Interviewer: The target is UPF0102 protein PP_1324, with this sequence: MMAAASPTRAGQAAETQALEYLQGQGLQLLARNWRCKGGELDLVMLDADTVVFVEVRYRLHAGFGGALDSIDGRKQKRLVLAATLFLQKEAHWGNYPCRFDVVALQGSHHAGRPLQWLKNAFEC

The starting minibinder is: MKLFRFRLKNGRILYISLDREGLAAFLDDFVNDDDDDDDVDFSDFSDEELERVFEFQVRFFFSQ

Predicted complex (target, then binder):
């Protein structure tokens, strides 16, 4: 079981903001908070013909340079595991190309919260 | 026993033959950290799940 605590109110708000931002960019939501025996996927989106697994990162403290750290190797392996199980279980999407994106948010809950979208943080 | 074929980043072809136990052992070692309590239990995975996860892990981290 992941050591991460249950989603906080701020983390849920950040995830919703990320989702709304990505939908505004034309991506379609396929699944949210998808759980399996191998982990959890924050957002699964469709960008044209590509399934996009989006990791949403939120930091309580506003700070330059701390919003988007590279995802460590263990986290990458767990994300790939969960994504693989998603594609197996959701057979319709199983043969689509896929990619992994990161959306990072920092600071206050006000509109205009800093948001960074890193496309293709790593590829399938 | 299943045979897997991968094209590595250096262009060479790797052939690996593993049974279920071998797949689970590889994934346990590769995915789980020795010091963590949040290990994934691969004994709960079906053969098809183990094969697919193994293929994706190798392809994503070692192959093109």
């Amino acid at each position: 079981m992941m050591a991460a605590a249950s989603p906080t109110r701020a983390g849920q708000a950040a995830e919703t903001q990320a989702l709304e931002y990505l939908q505004g960019q034309g991506l379609q939501l396929l699944a949210r908070n998808w759980r399996c025996k191998g982990g959890e996927l924050d957002l699964v989106m469709l960008d044209a013909d590509t399934v996009v697994f989006v990791e949403v990162r939120y930091r309580l403290h506003a700070g330059f340079g701390g919003a988007l750290d590279s995802i460590d190797g263990r986290k990458q392996k767990r994300l790939v595991l969960a994504a693989t199980l998603f594609l197996q279980k959701e057979a319709h999407w199983g043969n689509y190309p896929c990619r992994f994106d990161v959306v990072a948010l920092q600071g206050s809950h006000h509109a205009g919260r800093p948001l960074q979208w890193l496309k293709n943080a790593f590829e399938c | 026993m299943k045979l897997f074929r991968f094209r590595l980043k250096n262009g060479r072809i790797l052939y690996i033959s593993l049974d279920r136990e071998g797949l689970a052992a590889f994934l346990d070692d590769f995915v789980n950290d020795d010091d963590d309590d949040d290990d994934v239990d691969f004994s709960d995975f079906s053969d098809e799940e183990l094969e697919r996860v193994f293929e994706f892990q190798v392809r994503f981290f070692f192959s093109q």

Designer: All structures and binding effects discussed here are computed predictions, not measurements.

Interviewer: The first variant is E48->A, in the binder's second helix, where E48 has a backbone hydrogen bond with target Q88. Is it worth keeping?

Designer: Not especially; predicted binding barely changes. Alanine retains that bond, so the glutamate side chain seems dispensable.

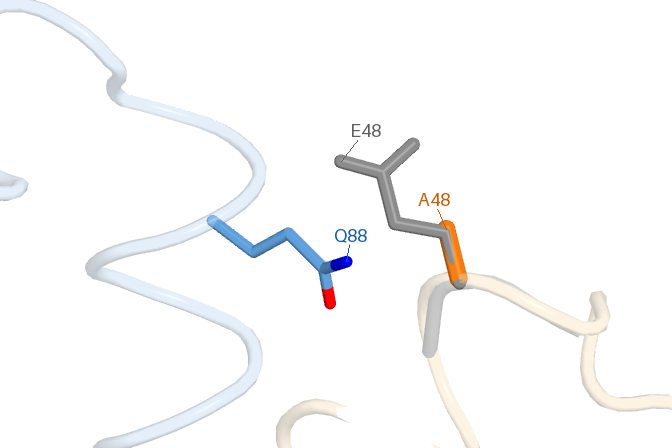
E48->A beside target Q88, with the old side chain gray, the new one orange and target residues blue. Only one of the repeated predictions is pictured each time, with dashes for its possible hydrogen bonds; the text follows the consensus of the predictions, so the two can differ.

Interviewer: Binder loop residue D39 grazes target M1 and R78. How does D39->P change engagement?

Designer: Modelled engagement stays about the same. Proline brushes R78, whose salt bridge shifts from binder D38 to D36, suggesting that nearby acids can cover for each other.

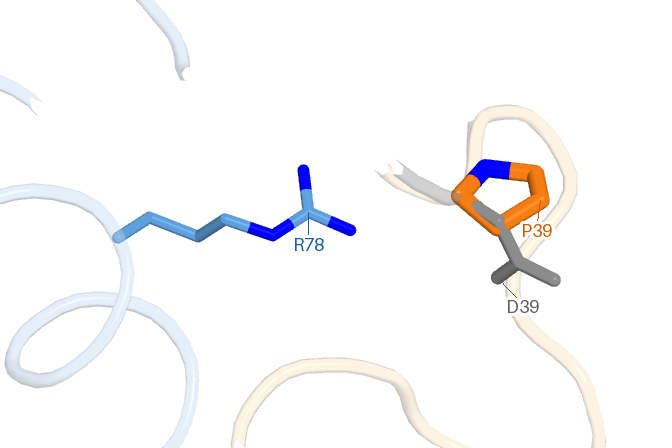
D39->P with target R78.

Interviewer: How does D39->Q, at the same lightly touching position, alter the interaction?

Designer: The predicted interaction is essentially unaltered. Glutamine also only skims target R78, and a new contact between binder F56 and target C98 brings no evident benefit.

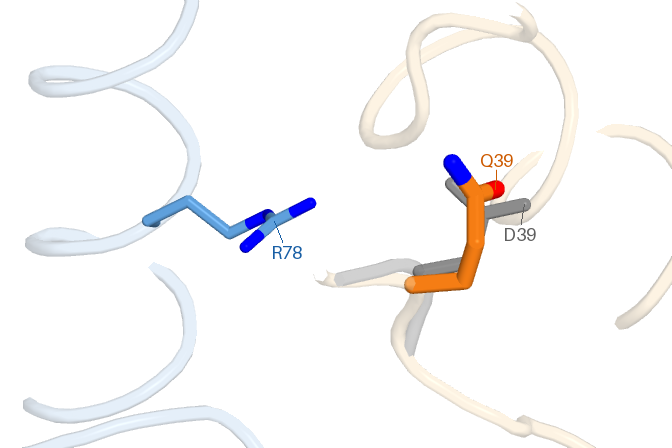
D39->Q with target R78.

Interviewer: Binder loop residue S46 has no steady target contact. Is S46->E worth adopting?

Designer: Not especially; computed binding hardly moves. The glutamate's placement is uncertain, so contacts offer no explanation.

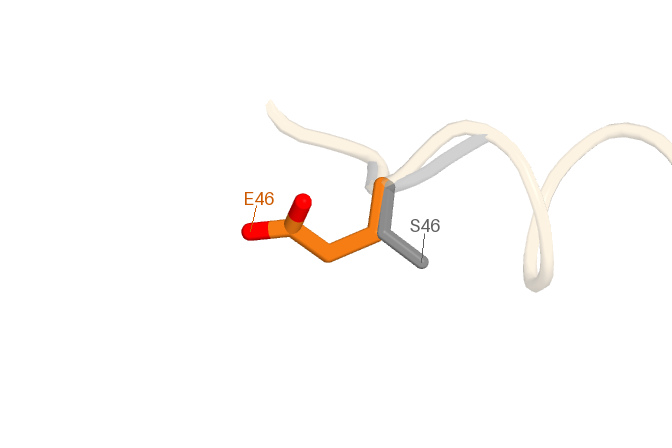
S46->E, with no target residue close enough to draw.

Interviewer: Back at binder D39, on the fringe of target R78, how does D39->N change engagement?

Designer: It leaves predicted engagement about level. Target R78 gains hydrogen bonds with the asparagine and the backbone of binder V31, while binder R52 loses target T84. Extra polar contacts may buy little when water offers similar ones.

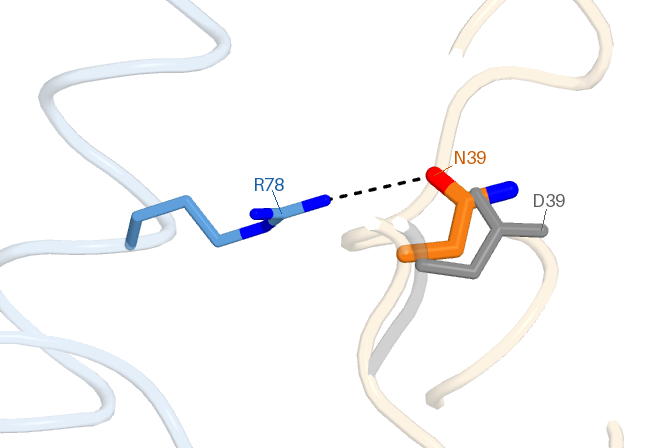
D39->N with target R78.

Interviewer: In the second helix, binder Q57 hydrogen-bonds to the backbone of target K77 and rests against V80. How does Q57->M alter the interaction?

Designer: The predicted interaction is enhanced, and this becomes the parent sequence. Methionine gives up the hydrogen bond but touches both target V80 and L81. Binder F56 gains target C98, while binder N32 and R52 lose target R78 and T84, respectively. A flexible nonpolar chain probably suits this hydrophobic patch better than an amide.

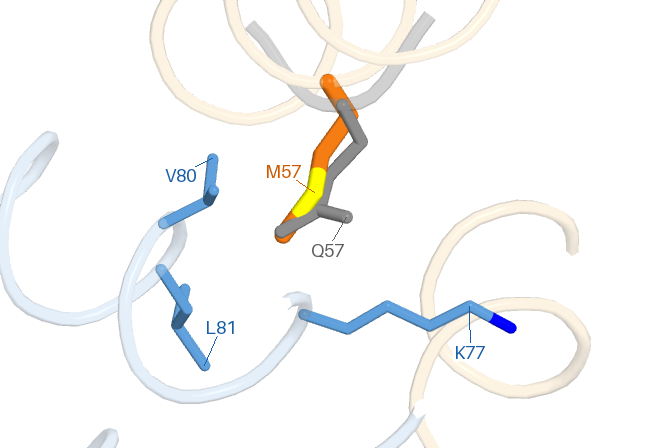
Q57->M with target K77, V80 and L81.

Interviewer: The binder's terminal Q64 has no stable partner on the target. Is Q64->R worth keeping?

Designer: Not especially; expected binding barely changes. Arginine only grazes target C124, probably too lightly to matter.

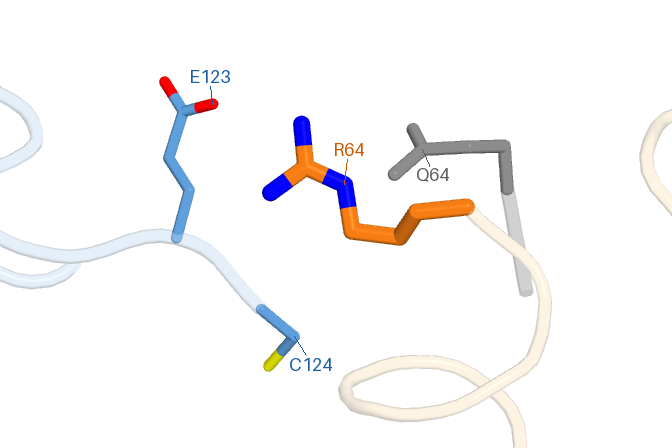
Q64->R with target E123 and C124.

Interviewer: Binder D38 has a salt bridge and backbone hydrogen bond with target R78. Binder V40 touches target G38, R78 and L81, and binder F56 touches target V80, T84 and C98. How does D38->E + V40->M + F56->Q change engagement?

Designer: It weakens predicted engagement. None of the new residues can be placed reliably. Longer loop side chains may fit poorly, or glutamine may replace the ring badly, but these effects cannot be separated.

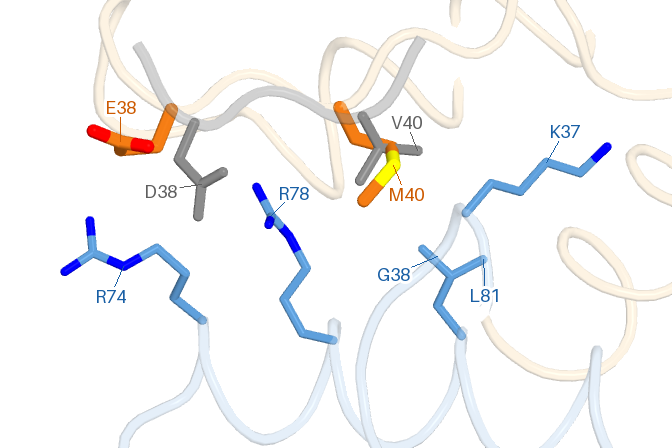
V40->M and D38->E with target K37, G38, R74, R78 and L81.

Interviewer: Binder D39 still just brushes target R78. What does D39->F do to the interaction?

Designer: The modelled interaction is much the same. Even a large ring only skims R78, so this position seems to contribute little.

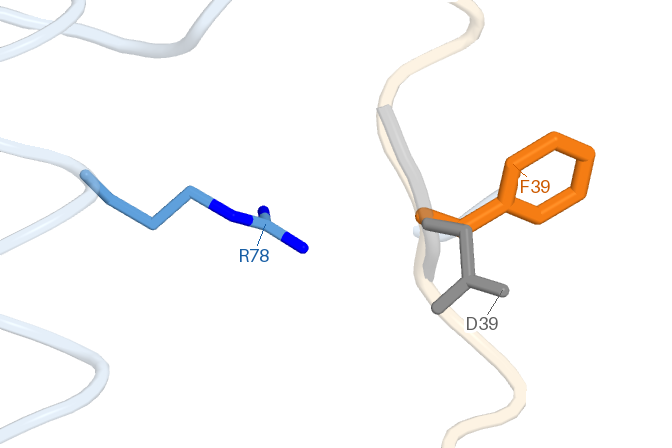
D39->F with target R78.

Interviewer: Binder D33 forms a salt bridge with target R74. Binder F56 meets target V80, T84 and C98, and binder F60 meets target V80, F100, F122 and C124. Is D33->K + F56->L + F60->V worth adopting?

Designer: Not especially; predicted binding barely changes. The bridge disappears, but both smaller helix residues touch target V80 and C124, with leucine also keeping T84. Binder M57 gains target K77. Aliphatic side chains appear adequate here, at least in this combination.

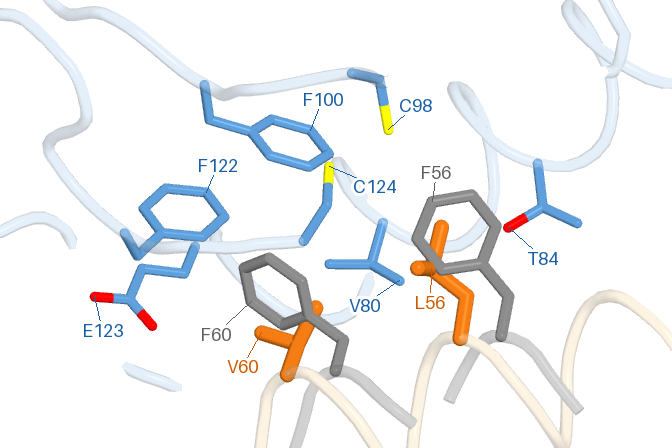
F60->V and F56->L with target V80, T84, C98, F100, F122, E123 and C124.

Interviewer: How does F56->D + F60->W, replacing those same rings over target V80, change engagement?

Designer: It weakens computed engagement, and neither replacement has a dependable position. Burying a short, charged aspartate could be costly, or tryptophan could be too bulky. Either or both may be responsible.

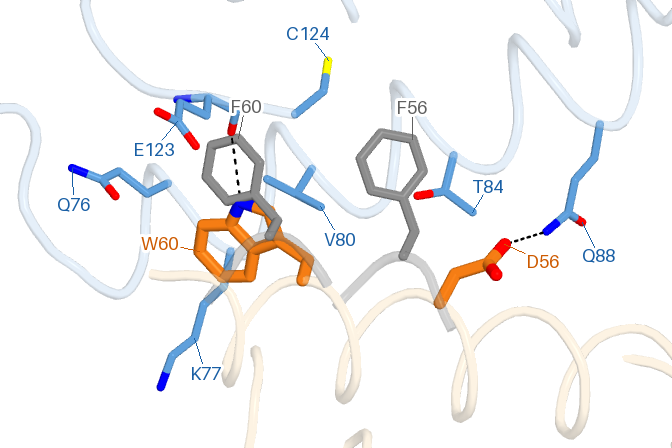
F60->W and F56->D with target Q76, K77, V80, T84, Q88, E123 and C124.

Interviewer: Binder D44 has a backbone hydrogen bond with target K37, and binder R52 lies against target Q88. How does D44->E + R52->P alter the interaction?

Designer: The predicted interaction is diminished. Glutamate only brushes target K37, and proline grazes target T84 and Q88. Binder E49 gains a backbone hydrogen bond with Q88, while binder M57 trades target L81 for K77. Proline may distort the second helix, though its effect is not isolated.

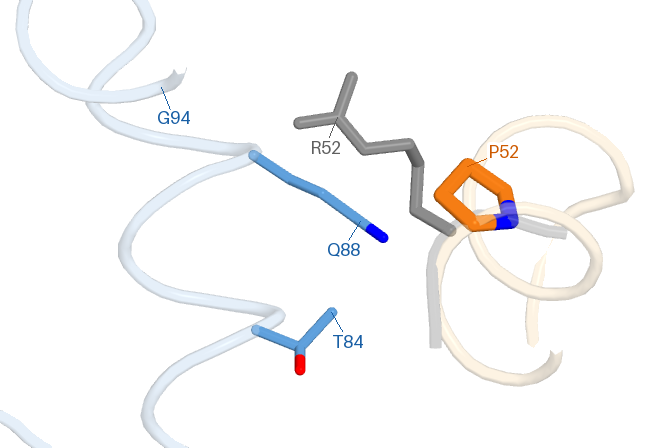
R52->P with target T84, Q88 and G94.

Interviewer: Binder F61, late in that helix, nestles against target Q76, K77 and V80. Is F61->N worth keeping?

Designer: No, predicted binding declines sharply. Asparagine has no reliable placement, and a small amide probably cannot replace the ring's broad nonpolar cover of the target helix.

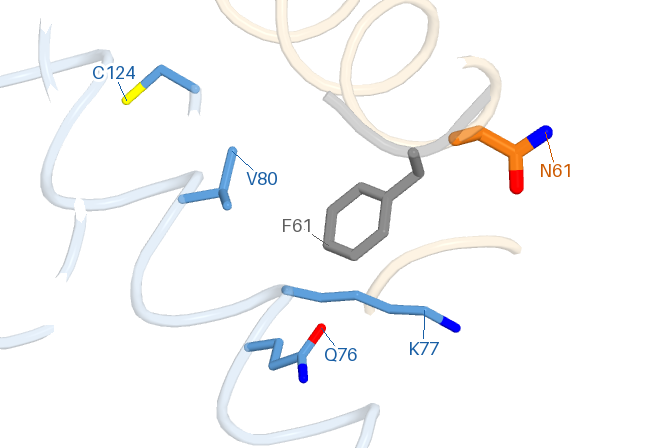
F61->N with target Q76, K77, V80 and C124.

Interviewer: In the binder's first helix, F30 leans on target K77 and shares a backbone hydrogen bond with it. Binder D38 pairs with target R78, and binder F60 covers the patch around target V80 and F100. How does F30->L + D38->N + F60->A change engagement?

Designer: It weakens modelled engagement, leaving the new contacts uncertain. Lost charge and reduced nonpolar surface are both plausible causes, but no single substitution can be blamed.

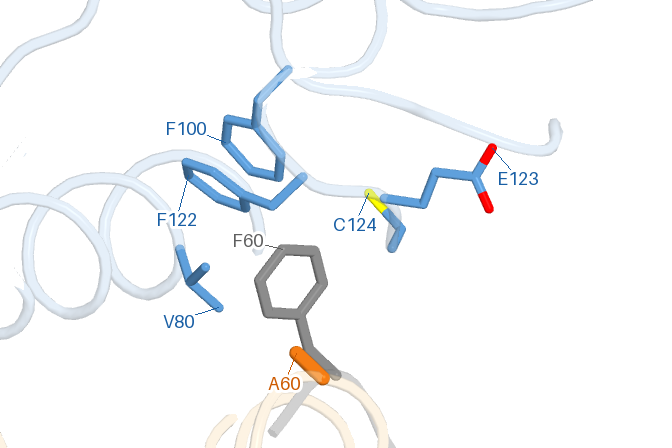
F60->A with target V80, F100, F122, E123 and C124.

Interviewer: Binder loop residue D33 bridges to target R74. How does D33->G alter the interaction?

Designer: It leaves the predicted interaction about unaltered. Glycine makes no lasting contact, suggesting that this salt bridge is dispensable.

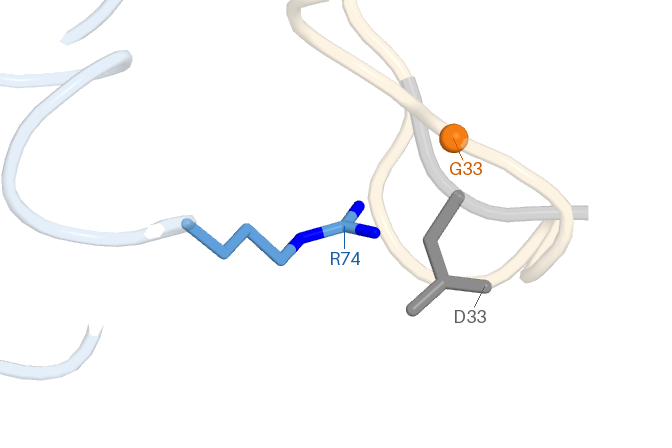
D33->G with target R74.

Interviewer: Binder loop residue F42 sits against target L81. Is F42->D worth adopting?

Designer: No, expected binding falls steeply. Aspartate cannot be placed with confidence. The ring probably anchors the loop on L81, which a charged group is poorly suited to do.

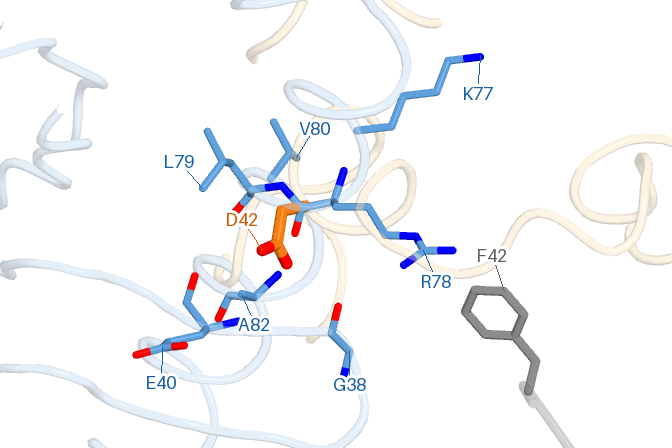
F42->D laid onto the earlier design's pose, with target G38, E40, K77, R78, L79, V80 and A82.

Interviewer: Binder R52 rests on target Q88. How does R52->A change engagement?

Designer: It strengthens predicted engagement, and this variant becomes the parent sequence. Alanine keeps the Q88 contact, and binder M57 adds target K77. Unlike proline, alanine favors a helix, and it removes a positive charge facing a basic target surface. Either may help.

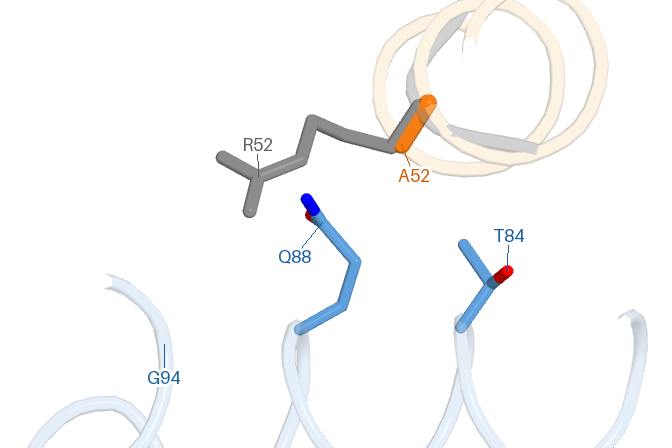
R52->A with target T84, Q88 and G94.

Interviewer: Binder E48 now only skims target Q88, while binder F60 contacts target V80, F100, F122, E123 and C124. How does E48->A + F60->I alter the interaction?

Designer: The computed interaction is enhanced, so both join the parent sequence. Alanine still skims Q88, and isoleucine keeps just V80 and C124, so contacts do not explain the gain. The earlier neutral result for E48->A points toward isoleucine, but that comes from a different parent sequence.

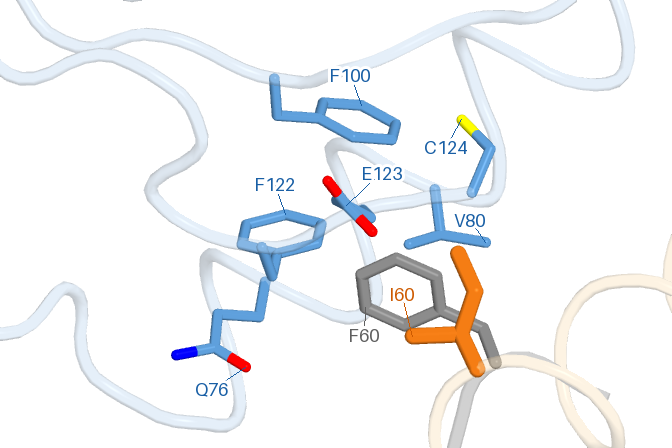
F60->I with target Q76, V80, F100, F122, E123 and C124.

Interviewer: Binder L8, in the first strand, and D28, in the first helix, lack steady target contacts. Binder F56 now touches target V80, T84 and C124. Is L8->E + D28->T + F56->R worth keeping?

Designer: Yes, predicted binding improves, and all three are carried forward. Binder E8 and T28 make no steady contact either. Arginine lies along target V80 and hydrogen-bonds to T84, binder D33 bridges to target K77, and binder I60 reaches target E123. Arginine's long stem and polar tip may suit this edge of the hydrophobic patch, but the credit belongs to the combination.

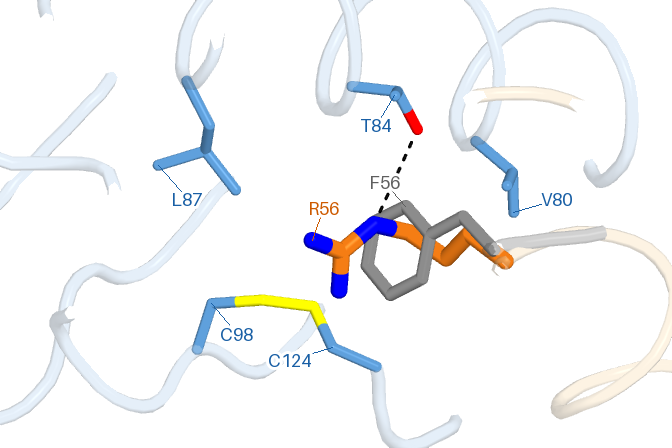
F56->R with target V80, T84, L87, C98 and C124.

Interviewer: Which design is best overall?

Designer: The one carrying L8->E + D28->T + E48->A + R52->A + F56->R + Q57->M + F60->I. It is predicted to bind far better than the start, with a confidently modelled interface. Its sequence is: MKLFRFREKNGRILYISLDREGLAAFLTDFVNDDDDDDDVDFSDFSDAELEAVFERMVRIFFSQ

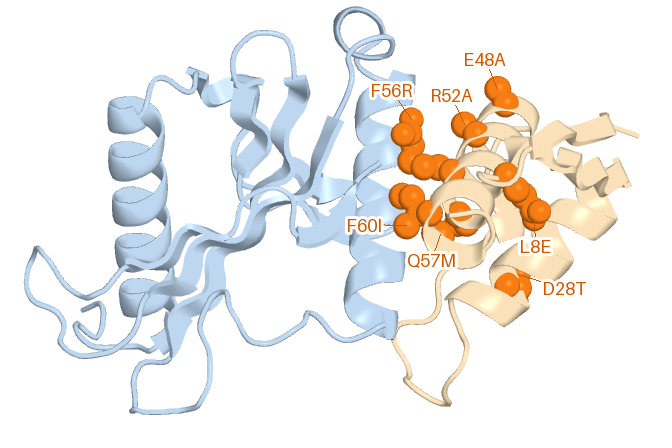
The final complex, with the target pale blue, the binder pale orange and side chains that differ from the start as orange spheres.

Interviewer: What does this target want from a binder?

Designer: The predictions favor nonpolar cover of the target helix around V80 and L81. The clearest evidence supports keeping the binder's F42 and F61 rings, with methionine at 57 and alanine at 52. In combinations, isoleucine works at binder position 60 and arginine at 56. Binder V40, F45 and V53 extend the cover, though none is varied alone.

Around that core, binder D34, D33, D38 and E49 pair with target R74, K77, R78 and K37, respectively. Acids suit this basic rim, although an individual bridge can be dispensable, and the substitutions at binder positions 39, 46 and 64 make little difference.

The predictions argue most strongly against small polar or charged replacements for binder F42 and F61. More tentatively, since the evidence comes from combined substitutions, they disfavor proline in the second helix, changes to D38, aspartate or glutamine at 56, and very small or very bulky side chains at 60.